Antibody design against a TubC docking domain

How can an antibody cover a surface where greasy side chains sit beside charged ones? That is the problem posed by this site on a TubC N-terminal docking domain-containing protein from Pseudomonadaceae. A helix presents phenylalanine between glutamate and arginine, while a neighbouring strand offers nonpolar side chains and a backbone able to form hydrogen bonds. All structures and effects described here come from computer prediction, and no binding has been measured.

Target sequence: MAAIDYLKQLGLRAQRKGSRVYVSPKARITDDVRRYVKSHRLELLAELSANDGIARKMHWQITLSGKTLCTMIGEPMTHTEALEAARFRWPDAEVQ

Starting antibody Fv: VH: QVQLVQSGAEVKKPGSSVKVSCKASGYTSTGPNIHWVRQAPGQGLEWIGVILIRFGMTAYNQKFKGRATITADKSTSTAYMELSSLRSEDTAVYYCAREGRSDYDYYRYFEVWGQGTLVTVSS VL: QIQLTQSPSSLSASVGDRVTITCSASSSVSSIYWYQQKPGKAPKAWIYKTSNLVSGVPSRFSGSGSGTDYTLTISSLQPEDFATYYCQQDDEVPLTFGGGTKVEIK

Here is the predicted structure of the unmutated complex.
Amino acid sequence: MAAIDYLKQLGLRAQRKGSRVYVSPKARITDDVRRYVKSHRLELLAELSANDGIARKMHWQITLSGKTLCTMIGEPMTHTEALEAARFRWPDAEVQ
Amino acid sequence: QVQLVQSGAEVKKPGSSVKVSCKASGYTSTGPNIHWVRQAPGQGLEWIGVILIRFGMTAYNQKFKGRATITADKSTSTAYMELSSLRSEDTAVYYCAREGRSDYDYYRYFEVWGQGTLVTVSS
Amino acid sequence: QIQLTQSPSSLSASVGDRVTITCSASSSVSSIYWYQQKPGKAPKAWIYKTSNLVSGVPSRFSGSGSGTDYTLTISSLQPEDFATYYCQQDDEVPLTFGGGTKVEIK
Repeated sequence: MAAIDYLKQLGLRAQRKGSRVYVSPKARITDDVRRYVKSHRLELLAELSANDGIARKMHWQITLSGKTLCTMIGEPMTHTEALEAARFRWPDAEVQ
Repeated sequence: QVQLVQSGAEVKKPGSSVKVSCKASGYTSTGPNIHWVRQAPGQGLEWIGVILIRFGMTAYNQKFKGRATITADKSTSTAYMELSSLRSEDTAVYYCAREGRSDYDYYRYFEVWGQGTLVTVSS
Repeated sequence: QIQLTQSPSSLSASVGDRVTITCSASSSVSSIYWYQQKPGKAPKAWIYKTSNLVSGVPSRFSGSGSGTDYTLTISSLQPEDFATYYCQQDDEVPLTFGGGTKVEIK
């Protein structure tokens, strides 16, 4: 069973916001649910990526002032996540 | 005070691999950017690559592409650099270095350095 | 990649002398960083963004330059200043260092 199916069976919804899993509605969140989400965080993130229709890449070309600076490599991430990471090191960077 | 403590010296045979660790103390949960730089005996400094620990993203000097792997473990505040297919010219002191902060994160330089790890590659 | 050529590769000078080290980039860079390294020690950050002294660096040190040509100057050399000095660029990956300038006291 997928980790997200456990949450659905309990009447819960999950969303991925960046690297965090957000679970709702709050009224249905028990301590067992909190432990489950904590212990299955990476599995839930992967499942939510597959379900949200947002493209993800592991390789990102970083440009600065219109010039290619480097390629950065990491776990699959969205354009928004990659842009945040690149701009952490190079504030004016773009990613593609 | 932030300190970087590296693993001890290693003697390796050609064709093998080495993995050097770099443990940070005094870190916040945001994780720093950690660079790896080496220095062959009597020579200058050579940049190997960087990991943005917060994001798990790496970039490498193309010279080491395919041989160098930089990783980190956030739970132990430890970065690692593994170099494979070692040759005698890989004999060097390997440093980890943390980027410093200037006001507003505009100026980034290697503010804190580990003590260095001597890796000797010989038959 | 951007090559940095330092001049001279080594020098000997007397206490009290004015010492100038140059760093020449193969293409224009926005700024240069300088590091001091003493034998058997890790490098220390010394000057950042061309002209800004890292906290604790004596005021006898200064940095200047633009484009491809940068300098580190010691206005009155002291015995504790003998070391090797490296310039570094952060405009392109790979980050690169100059070959170093070894400063020795006569």

Heavy- and light-chain residues carry the prefixes H: and L:, and target residues have none. Numbering runs sequentially along each chain, without an antibody numbering scheme. Each step alters the template, meaning the best design so far.

1. What does H:I34L do, at a CDR-H1 position where isoleucine has no lasting contact with the target? Computed binding goes up, and the substitution enters the template. Leucine makes no lasting contact either, so the interface offers no direct explanation. It may adjust the packing beneath the loop, where the adjacent H:N33 rests against F88.

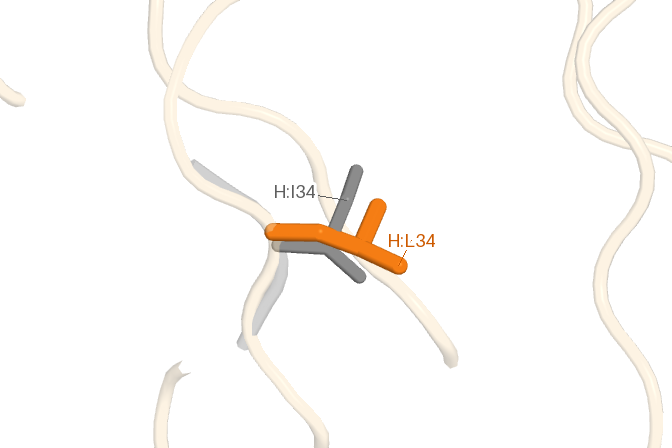
Close-up of H:I34L, with the old side chain gray and the new one orange; target residues, blue in the close-ups, are too distant to appear here. Only one of the repeated predictions is pictured each time, with dashes for its possible hydrogen bonds; the discussion ignores those that don't recur across predictions.

2. In CDR-L3, L:D90 forms a salt bridge with R89, and L:L95 grazes the same arginine. What follows from making L:D90N and L:L95I together? The pair is predicted to be damaging, and the template stands. Asparagine hydrogen-bonds to R89, while isoleucine still only grazes it. Losing the charge pairing is the likely cost, although neither substitution is tested alone.

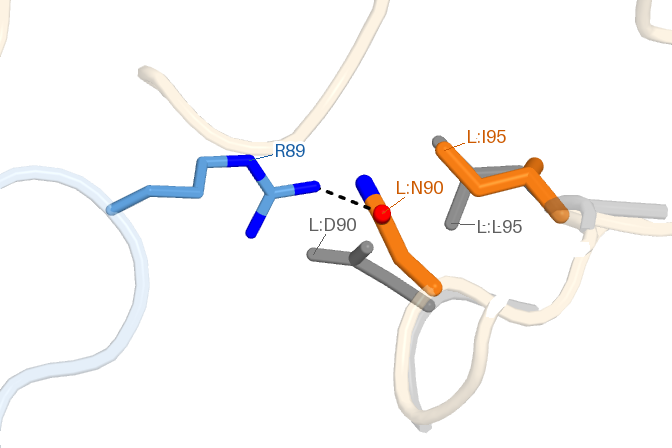
L:D90N and L:L95I are shown with target R89.

3. H:M57 in CDR-H2 lies against W60, M72 and M77. How does H:M57Y fare? Computed binding goes down sharply, so methionine stays. The variant cannot be placed reliably on the target, which leaves its contacts unknown. A rigid aromatic ring may be too bulky for a nonpolar patch that accommodates a slimmer side chain.

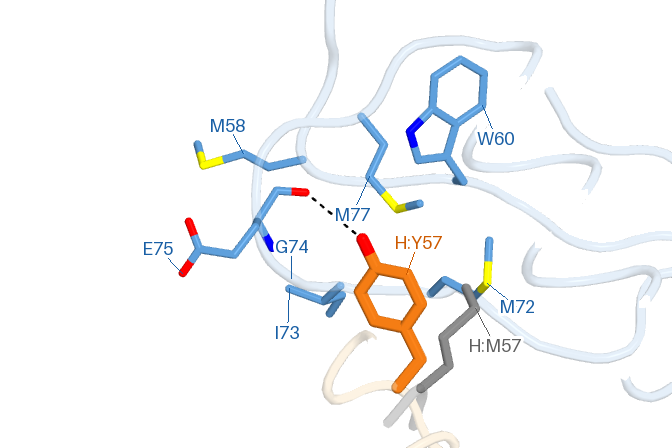
H:M57Y is shown among target residues including W60, M72 and M77.

4. What happens with L:V93L, given that this CDR-L3 valine sits against L69 and C70 on the target strand? The substitution is predicted to be damaging and is dropped. Leucine keeps both partners and reaches W90, and H:A59 now meets C70. Added contacts do not account for a loss, but the larger side chain may sit less comfortably here.

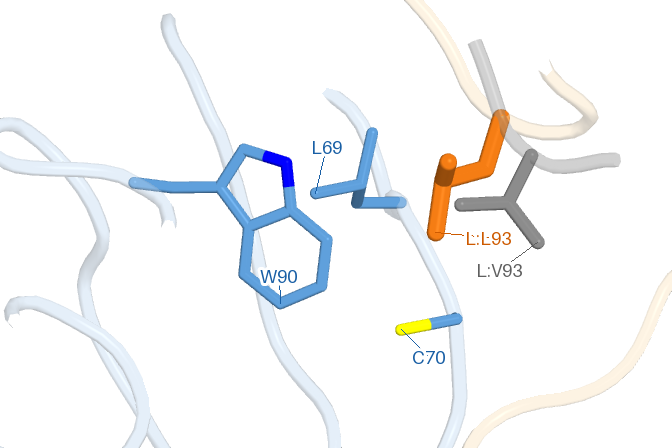
L:V93L appears beside target L69, C70 and W90.

5. H:R108 in CDR-H3 lies alongside R89, despite their like charges. What is the effect of H:R108Y? Computed binding goes down, and arginine is retained. No dependable arrangement of the complex emerges. In the starting design this arginine also hydrogen-bonds to the backbone of F88, so its reach and donor groups may be worth more than relief from charge repulsion.

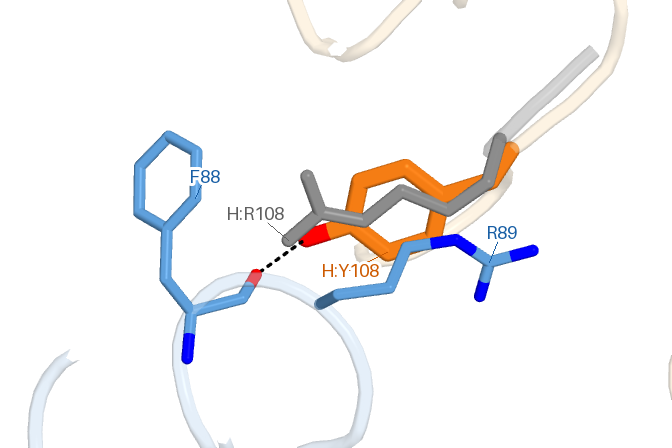
H:R108Y is drawn with target F88 and R89.

6. The ring of H:F55 in CDR-H2 covers E84, A85 and F88 on the target helix. How does the design respond to H:F55M? A large drop in computed binding leaves the template unchanged. The position of the antibody becomes uncertain. Methionine is also nonpolar, which suggests that the helix favors the broad, flat shape of phenylalanine over greasiness alone.

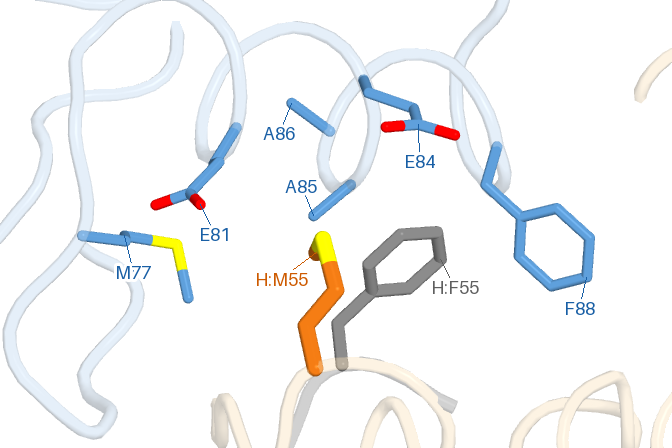
H:F55M is overlaid on the earlier design's pose, with target residues including E84, A85 and F88.

7. What if H:N33K, replacing the CDR-H1 asparagine that touches F88, accompanies H:F55M, replacing the ring over E84, A85 and F88? The combination is predicted to be severely damaging and is discarded. There is no trustworthy model of its contacts. H:F55M alone causes a large loss, so the effect of lysine cannot be read, beyond its failure to rescue the design.

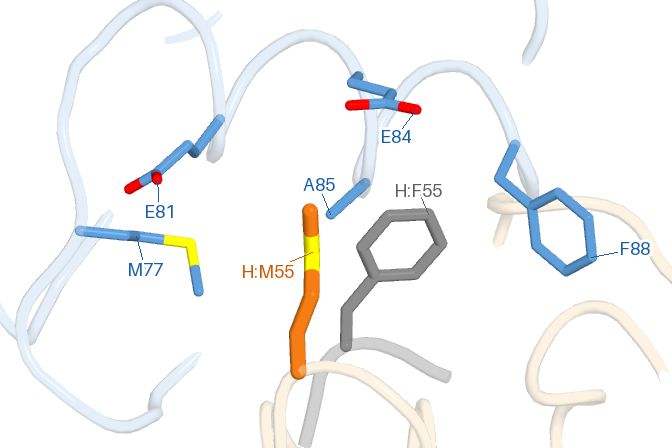
H:F55M from this variant is laid onto the earlier design's pose near target M77, E81, E84, A85 and F88.

8. How does L:V93I compare with the valine that contacts L69 and C70? Computed binding goes down, and valine remains. The modelled complex is too uncertain to assign new contacts. Isoleucine keeps the branching of valine and adds a carbon, so this result and that of leucine together suggest limited room.

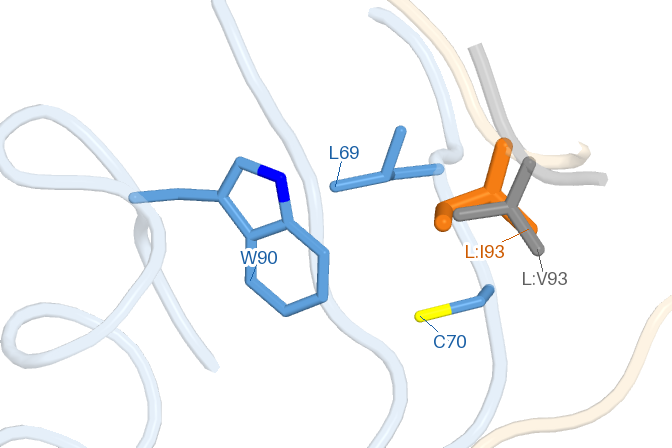
L:V93I is shown with target L69, C70 and W90.

9. L:E92 in CDR-L3 forms a salt bridge with K67. What comes of L:E92D, which keeps the charge on a shorter side chain? It is predicted to be strongly advantageous and joins the template. In this model aspartate only brushes L69, and the bridge is absent, so the contacts do not explain the gain. A shorter, less flexible acid might suit the shape of the loop.

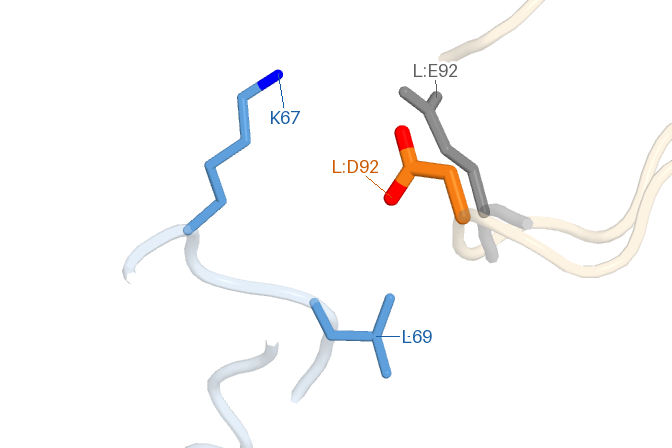
L:E92D is drawn with target K67 and L69.

10. In CDR-H2, H:R54 skims E84 and F88, while H:M57 rests on M72 and M77. What do H:R54K and H:M57V do together? Computed binding goes up, and both are carried forward. Lysine settles against F88 and valine keeps both methionine partners, though H:L52 and H:A59 lose touch with M72. The gain could come from the lysine's hydrocarbon stem meeting the ring, from a more compact residue at H:57, or from both.

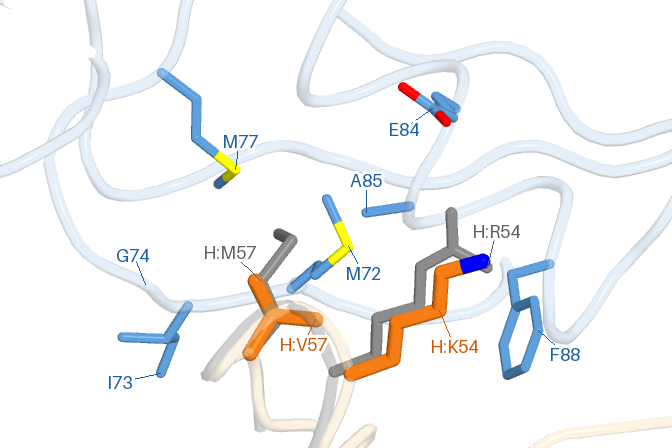
H:R54K and H:M57V appear with target residues including M72, M77, E84 and F88.

11. In the current template, L:V93 touches W90 as well as L69 and C70. What does L:V93L do in this setting? It is predicted to be damaging here too, and is set aside. Leucine has the same partners and H:A59 gains contact with C70, but H:R108 loses its hydrogen bond to the F88 backbone. Extra bulk may shift the antibody enough to disturb another loop.

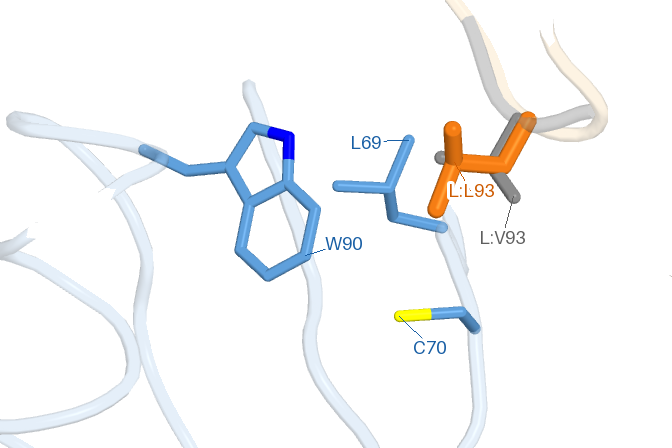
L:V93L is seen next to target L69, C70 and W90.

12. H:T58 in CDR-H2 pairs backbone to backbone with I73, and its side chain also hydrogen-bonds to that residue's backbone. What is the result of H:T58I? The substitution is predicted to be tolerated, with no clear gain, so the template keeps threonine. The backbone pairing survives while the side-chain bond disappears, suggesting that the hydroxyl contributes little overall.

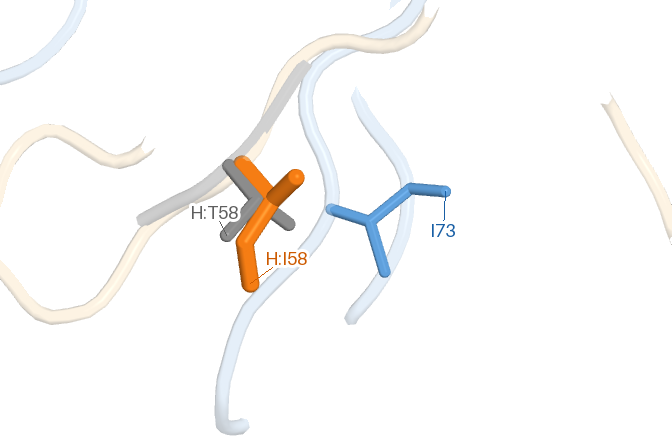
H:T58I is shown beside target I73.

13. What about H:T58A, which trims the threonine bonded to I73 down to a methyl side chain? Computed binding stays about level, and the template is again unchanged. Alanine preserves the backbone pairing. H:G56 adds a backbone hydrogen bond with E75, and H:V57 reaches I73 and G74, without evident net benefit. The main chain seems to do the work at H:58.

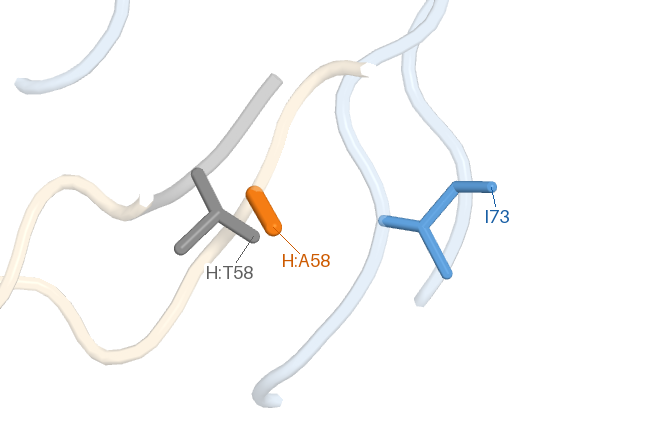
H:T58A is drawn with target I73.

14. H:N33 touches F88, and H:F55 spans E84, A85 and F88. How does the design fare with H:N33G and H:F55E? Computed binding goes down steeply, and neither is kept. The prediction does not settle on a credible complex. Glutamate removes the ring and could repel E84, while glycine could loosen CDR-H1, but their shares of the loss cannot be separated.

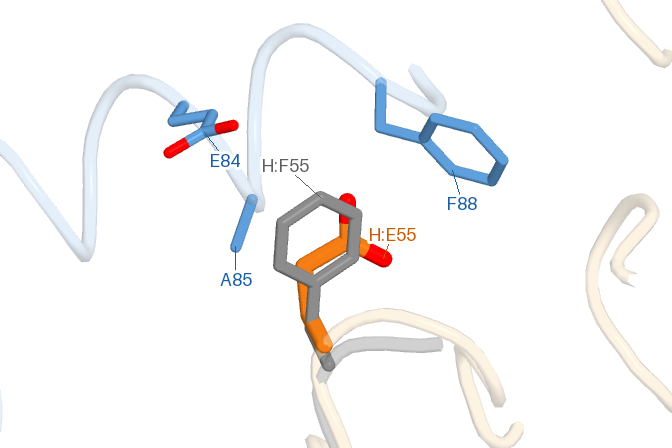
H:F55E is superimposed on the earlier design's pose with target E84, A85 and F88.

15. H:L52 in CDR-H2 leans against R89. What does H:L52N bring? It is predicted to be highly damaging, so leucine stays. The variant's placement is too doubtful to describe contacts. Asparagine is roughly similar in shape but polar, and is probably a poor partner for the hydrocarbon portion of R89.

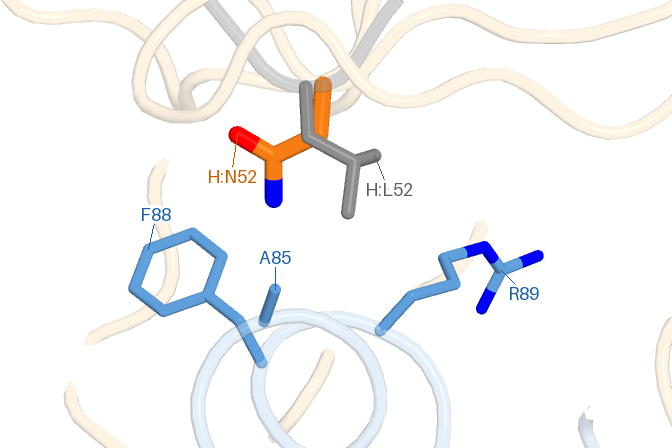
H:L52N appears with target A85, F88 and R89.

The best design is the template from step 10, carrying H:I34L, H:R54K, H:M57V and L:E92D. Its computed binding is far above that of the starting design, and its interface is predicted with confidence.

Final design: VH: QVQLVQSGAEVKKPGSSVKVSCKASGYTSTGPNLHWVRQAPGQGLEWIGVILIKFGVTAYNQKFKGRATITADKSTSTAYMELSSLRSEDTAVYYCAREGRSDYDYYRYFEVWGQGTLVTVSS VL: QIQLTQSPSSLSASVGDRVTITCSASSSVSSIYWYQQKPGKAPKAWIYKTSNLVSGVPSRFSGSGSGTDYTLTISSLQPEDFATYYCQQDDDVPLTFGGGTKVEIK

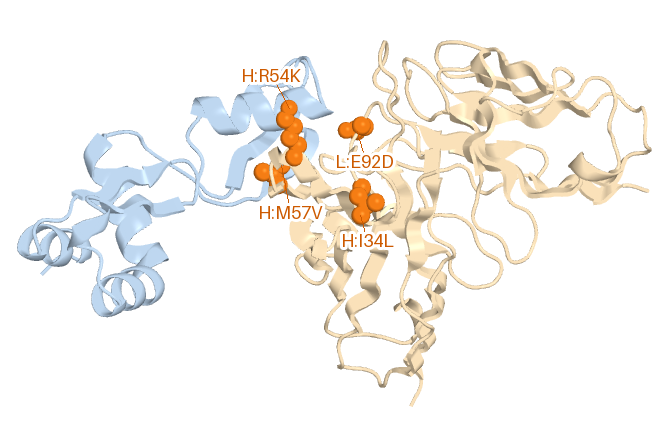
The whole final complex, with the target pale blue, the antibody pale orange and the side chains that differ from the start as orange spheres.

On the target helix, the predictions favor nonpolar cover beside matched charge. An aromatic H:F55 spans E84, A85 and F88, with H:N33 and H:K54 also against F88. R89 is met by the aliphatic H:L52 and the acids H:E99 and L:D90, while H:R108 hydrogen-bonds to the F88 backbone.

Along the strand, they favor compact side chains: valine at L:93 against L69, C70 and W90, and valine at H:57 against M72 and M77, the latter tested only with H:R54K. H:58 pairs with I73 through its backbone and accepts threonine, isoleucine or alanine. Aspartate is preferred to glutamate at L:92, and in the final model it does form a salt bridge with K67. Away from the contact surface, leucine is preferred to isoleucine at H:34.

The predictions argue against removing the ring at H:55, placing asparagine at H:52, introducing tyrosine at H:57 or H:108, enlarging L:93 and, probably, neutralizing L:D90. At this site, additional contacts alone are a poor guide to computed binding.